# Editing an antibody against a mycobacterial DUF4245 protein

The surface this antibody covers combines β-strands, one face of a helix and neighboring loops. It belongs to a DUF4245 domain-containing protein from Mycobacteriaceae and presents tyrosines and aliphatic side chains alongside a few charged ones.

Target sequence: MSSRIGYLAPSGKYLSLTQSNADEAALVASIKPESYASGTQDVDGVTWVVYESSDPEPVWTTKLSGPAQVAITGAGGTDEYRTLASATQKQSPLPIKRP

Starting antibody Fv: VH: QVQLVQSGAEVKKPGSSVKVSCKASGYNFVLYAIHWVRQAPGQGLEWMGEILLVFDKIDYNQRFKGRVTITADESTSTAYMELSSLRSEDTAVYYCARLDFEGGYGLGIWGQGTLVTVSS VL: DIVMTQTPLSLSVTPGQPASISCRSSQSLVSSYGITLLHWYLQKPGQSPQLLIYEASNRASGVPDRFSGSGSGTDFTLKISRVEAEDVGVYYCMQTVEYPYTFGQGTKLEIK

Residues are numbered sequentially along each chain, not by an antibody convention. All structures and effects on binding here are computed, and none has been tested by experiment. Each design is made from, and ranked against, the baseline, meaning the best design so far.

## Heavy-chain F55G

Heavy-chain Phe55, in CDR-H2, rests against target Tyr7, Pro10, Glu80 and Thr83. Under F55G, the interface is predicted to become much weaker, so the baseline stands. The variant cannot be placed reliably on the target, plausibly because glycine leaves nothing to fill the space between strand and helix.

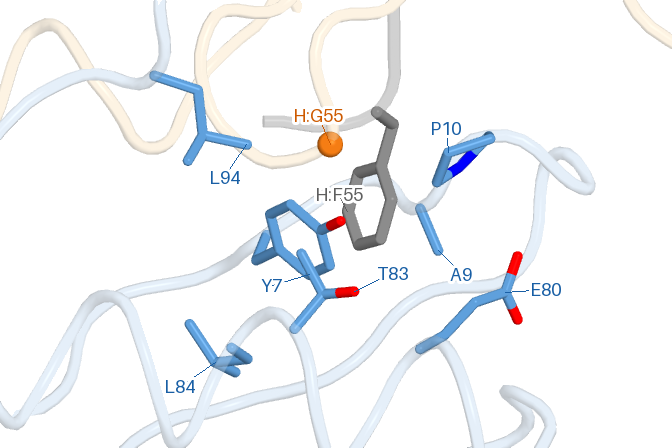
Heavy-chain F55G, with the old residue in gray, the new one in orange, and target residues including Tyr7, Pro10 and Thr83 in blue. Each close-up shows one of several predicted models, with close polar atoms joined by dashes; the text goes by what most predictions agree on, which may be fewer bonds.

## Heavy-chain L31Y

Heavy-chain Leu31, in CDR-H1, touches target Ala87 and hydrogen-bonds through its backbone to target Tyr7. With L31Y introduced, predicted affinity falls sharply, and leucine stays. Tyrosine keeps the bond and reaches target Leu17, Thr88, Gln91 and Leu94, but the antibody shifts and heavy-chain Val54 leaves target Thr83. The larger ring seems to fit only by disturbing its surroundings.

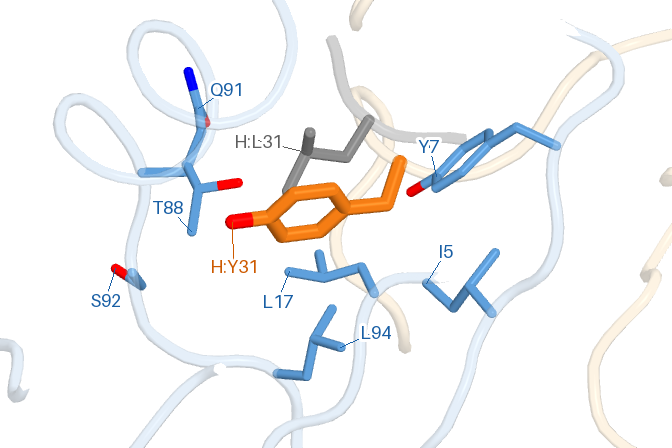
Heavy-chain L31Y beside target Tyr7, Leu17, Thr88, Gln91 and Leu94.

## Heavy-chain F55H

Histidine replaces the phenyl ring lying between target Tyr7 and the helix. With F55H, computed affinity drops steeply, and the edit is set aside. No dependable binding arrangement emerges. Histidine is flat and aromatic but smaller and more polar, which suggests that a ring alone is insufficient here.

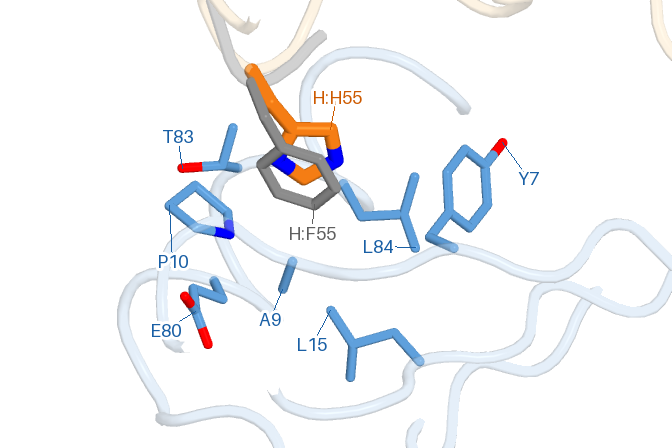
Heavy-chain F55H overlaid on the baseline pose, near target Tyr7, Pro10, Glu80 and Thr83.

## Heavy-chain F55K

This edit puts a positive charge where heavy-chain Phe55 touches target Glu80, Tyr7, Pro10 and Thr83. With F55K, the modeled association seems to deteriorate severely, so phenylalanine remains. The antibody's position becomes uncertain. Any attraction to the glutamate probably cannot repay the cost of losing the ring and partly burying a charge.

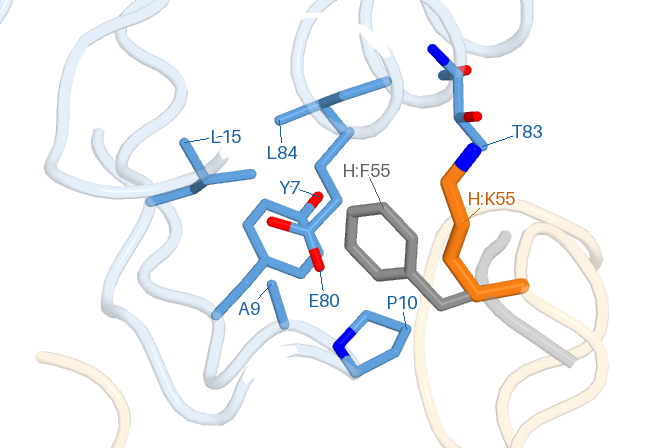
Heavy-chain F55K superimposed on the baseline pose, with target Tyr7, Pro10 and Glu80.

## Heavy-chain L31R

Arginine replaces the CDR-H1 leucine next to target Ala87 and Tyr7. In the predictions, L31R appears to compromise binding badly, and it is dropped. The complex is too uncertain to assign contacts. Taken with L31Y, the result suggests a site suited to a compact, nonpolar side chain.

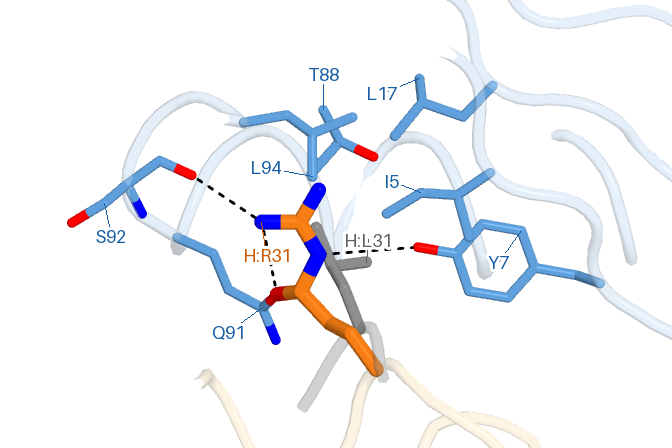
Heavy-chain L31R among target Ile5, Tyr7, Leu17 and Thr88.

## Light-chain I35F

Light-chain Ile35, in CDR-L1, only grazes target Tyr14. Under I35F, the interface is expected to become stronger, and this design becomes the baseline. Phenylalanine lies against both Arg4 and Tyr14 of the target. Its longer, flatter side chain probably spans a gap that isoleucine leaves open, and aromatic rings pair well with both arginine and tyrosine.

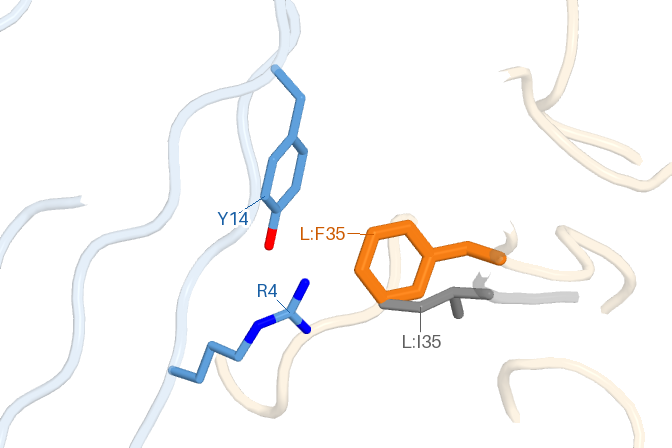
Light-chain I35F with target Arg4 and Tyr14.

## Heavy-chain N28L

Heavy-chain Asn28, in CDR-H1, hydrogen-bonds to the backbone of target Ala87 and touches target Gln91. With N28L introduced, predicted affinity falls, so asparagine is retained. Leucine meets target Gln91 and Leu94, and the antibody shifts. Heavy-chain Lys57 now reaches target Ala9 and Pro10, and light-chain Tyr33 reaches target Glu57, while light-chain Phe35 loses target Tyr14. The added contacts apparently cannot replace a hydrogen bond that helps position the loop.

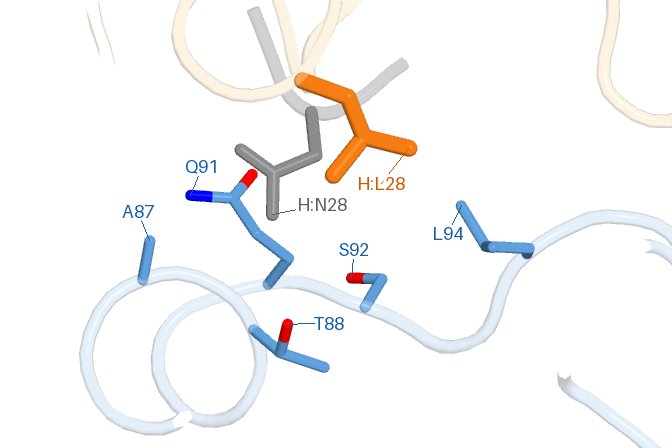
Heavy-chain N28L near target Ala87, Gln91 and Leu94.

## Heavy-chain G103S

Heavy-chain Gly103, in CDR-H3, has no consistent contact with the target. With G103S, computed affinity stays about where it was, and the baseline keeps glycine. Serine brushes target Arg4, and heavy-chain Val54 picks up target Tyr7. There seems to be room for a small side chain but little for it to grip.

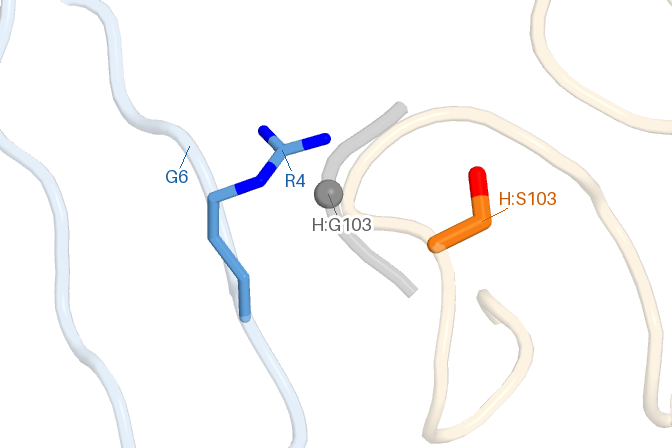
Heavy-chain G103S beside target Arg4 and Gly6.

## Heavy-chain F101G

Heavy-chain Phe101, in CDR-H3, touches target Ser3 and Pro95 and shares a backbone-to-backbone hydrogen bond with target Arg4. With F101G, the modeled association seems to hold, leaving the baseline unchanged. Glycine gives up the packing but preserves the bond, which needs no side chain. The ring therefore probably contributes little overall.

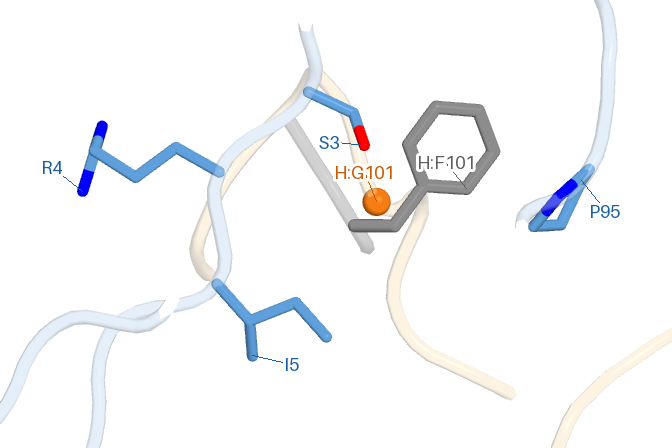
Heavy-chain F101G with target Ser3, Arg4 and Pro95.

## Heavy-chain F55V/light-chain Y33R

In the baseline, heavy-chain Phe55 contacts target Tyr7, Ala9, Pro10, Glu80 and Thr83, while light-chain Tyr33, in CDR-L1, contacts target Lys13, Tyr14 and Ala75. As computed, F55V/Y33R appears to compromise binding greatly, and neither edit is kept. No trustworthy pose results. Losing the heavy-chain ring could suffice, given the other edits there, but the arginine's share cannot be separated.

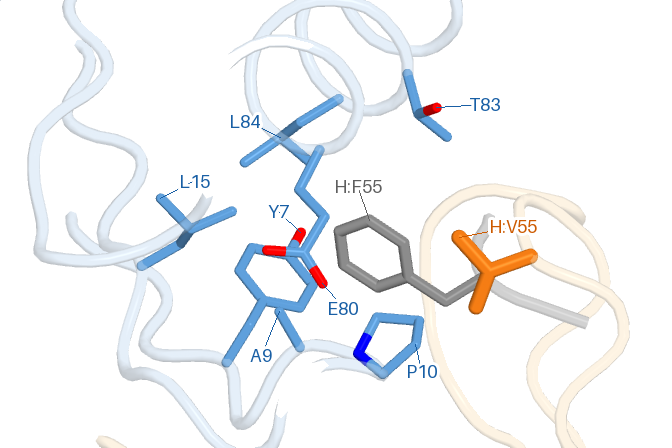
Heavy-chain F55V laid onto the baseline pose, near target Tyr7, Ala9, Pro10 and Thr83.

## Heavy-chain F101L

Leucine replaces the CDR-H3 phenylalanine that meets target Ser3 and Pro95 and bonds to the target backbone at Arg4. Under F101L, the interface is predicted to become weaker, and the baseline stands. Leucine makes no lasting contact, and the bond disappears. Because glycine is tolerated, a disturbed backbone is a likelier cause than the missing ring.

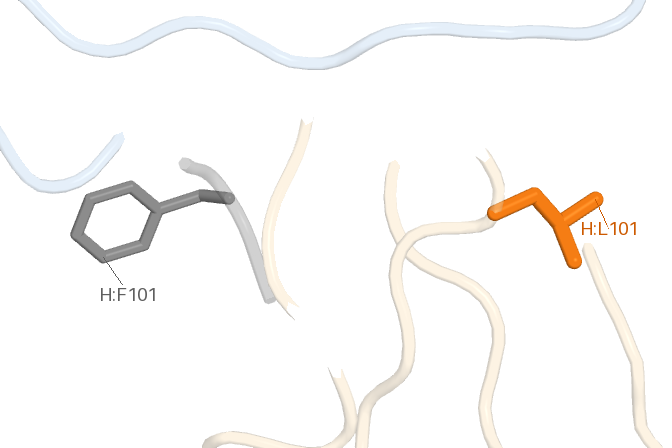
Heavy-chain F101L with the baseline antibody laid onto the new pose and no target residue near enough to draw.

## Heavy-chain F55I/E102A

Heavy-chain Phe55 sits between target Tyr7 and the helix, and heavy-chain Glu102, in CDR-H3, touches target Lys97. With F55I/E102A introduced, expected affinity falls a long way, and both edits are discarded. The antibody has no well-defined placement. Branched isoleucine may imitate a flat ring poorly, and alanine removes a charge complementary to lysine, so either edit could contribute.

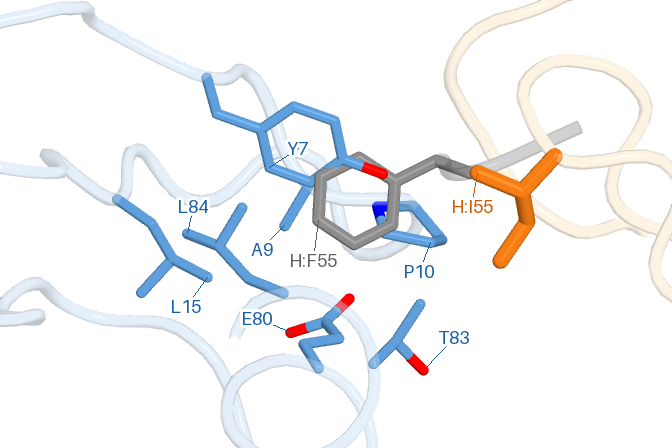
Heavy-chain F55I among target Tyr7, Pro10, Glu80 and Leu84.

## Heavy-chain F101D/light-chain Y33D

Aspartate replaces both heavy-chain Phe101, beside target Ser3, Arg4 and Pro95, and light-chain Tyr33, beside target Lys13, Tyr14 and Ala75. With F101D/Y33D, predicted affinity rises, and both edits join light-chain I35F in the baseline.

Heavy-chain Asp101 touches target Leu94 but lacks the bond to target Arg4, so that bond seems not to be essential. Light-chain Asp33 retains target Tyr14. Heavy-chain Asn28 gains hydrogen bonds to the target backbone at Gln91 and Pro93 and nestles against that proline, while heavy-chain Val54 loses target Ala87. The closer CDR-H1 fit may help, as may negative charge near the target's basic residues, but neither edit can be credited alone.

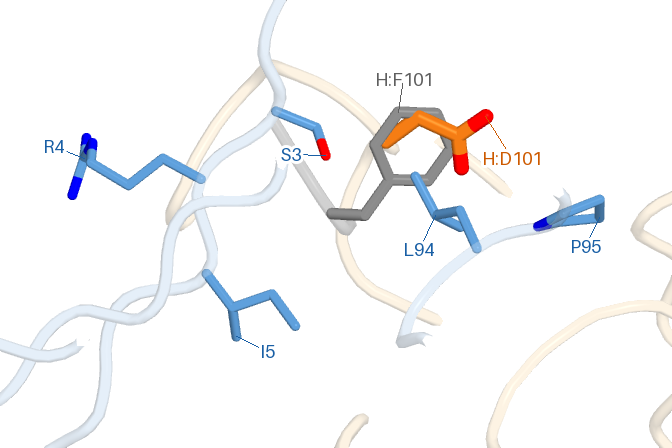
Heavy-chain F101D near target Ser3, Arg4, Leu94 and Pro95.

## Heavy-chain Y105F

Heavy-chain Tyr105, in CDR-H3, lies over target Gly6 and Tyr14. With Y105F, the modeled association seems to improve, and the edit enters the baseline. Phenylalanine keeps these contacts and adds target Tyr7, while heavy-chain Asp101 forms a backbone hydrogen bond with target Arg4. Removing the hydroxyl probably lets the ring settle without burying a polar group.

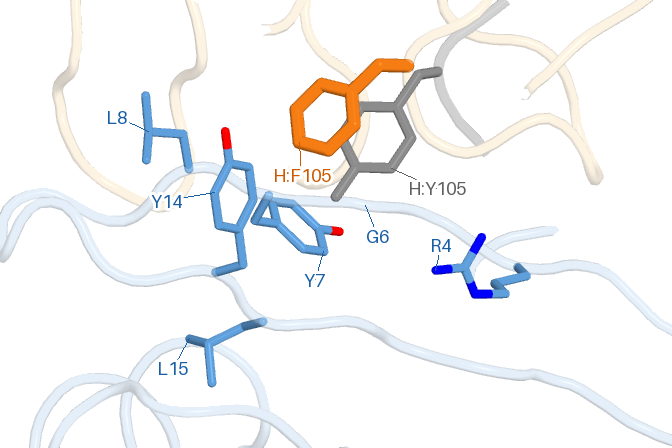
Heavy-chain Y105F with target Arg4, Gly6, Tyr7 and Tyr14.

## Heavy-chain F105H

Heavy-chain Phe105 now covers target Gly6, Tyr7 and Tyr14. By prediction, F105H appears to compromise binding, so phenylalanine stays. Histidine only skims target Gly6, heavy-chain Asp101 loses its bond to target Arg4, and light-chain Tyr99 parts from target Leu8. A smaller, more polar ring seems to fill this site poorly and loosen its neighbors.

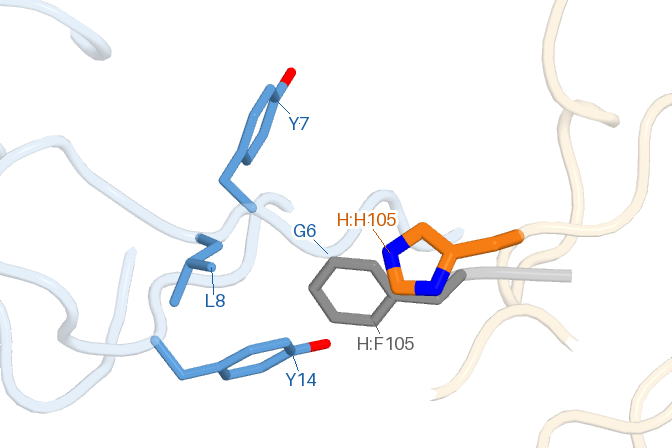
Heavy-chain F105H beside target Gly6, Tyr7, Leu8 and Tyr14.

## Heavy-chain F101D/Y105F with light-chain Y33D/I35F

The best design combines these four edits. It ranks far above the start in predicted binding, and its interface is modeled with confidence.

Final sequence: VH: QVQLVQSGAEVKKPGSSVKVSCKASGYNFVLYAIHWVRQAPGQGLEWMGEILLVFDKIDYNQRFKGRVTITADESTSTAYMELSSLRSEDTAVYYCARLDDEGGFGLGIWGQGTLVTVSS VL: DIVMTQTPLSLSVTPGQPASISCRSSQSLVSSDGFTLLHWYLQKPGQSPQLLIYEASNRASGVPDRFSGSGSGTDFTLKISRVEAEDVGVYYCMQTVEYPYTFGQGTKLEIK

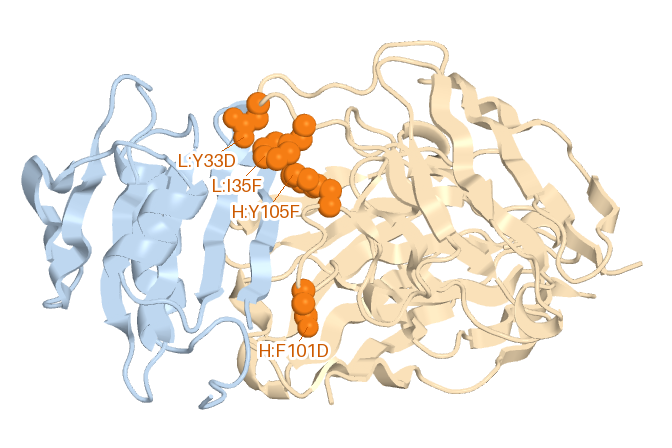
The final complex, with the target in pale blue, the antibody in pale orange and the side chains that differ from the start as orange spheres.

Against this target, the predictions favor phenylalanine at heavy-chain 55, between target Tyr7 and the helix, and at heavy-chain 105, over target Gly6 and Tyr14. In CDR-H1 they favor compact, nonpolar leucine at heavy-chain 31 and asparagine at heavy-chain 28 to hydrogen-bond with the target backbone. Phenylalanine is also preferred at light-chain 35, which in the final model rests on target Arg4, the salt-bridge partner of light-chain Glu55. Aspartates at heavy-chain 101 and light-chain 33 are supported only as a pair.

On the heavy chain, the predictions argue against shrinking the ring or adding polarity at 55 and 105, against bulky or charged side chains at 31, and against leucine at 28 or 101. Added hydrophobic contact appears most useful where it leaves the antibody's pose undisturbed.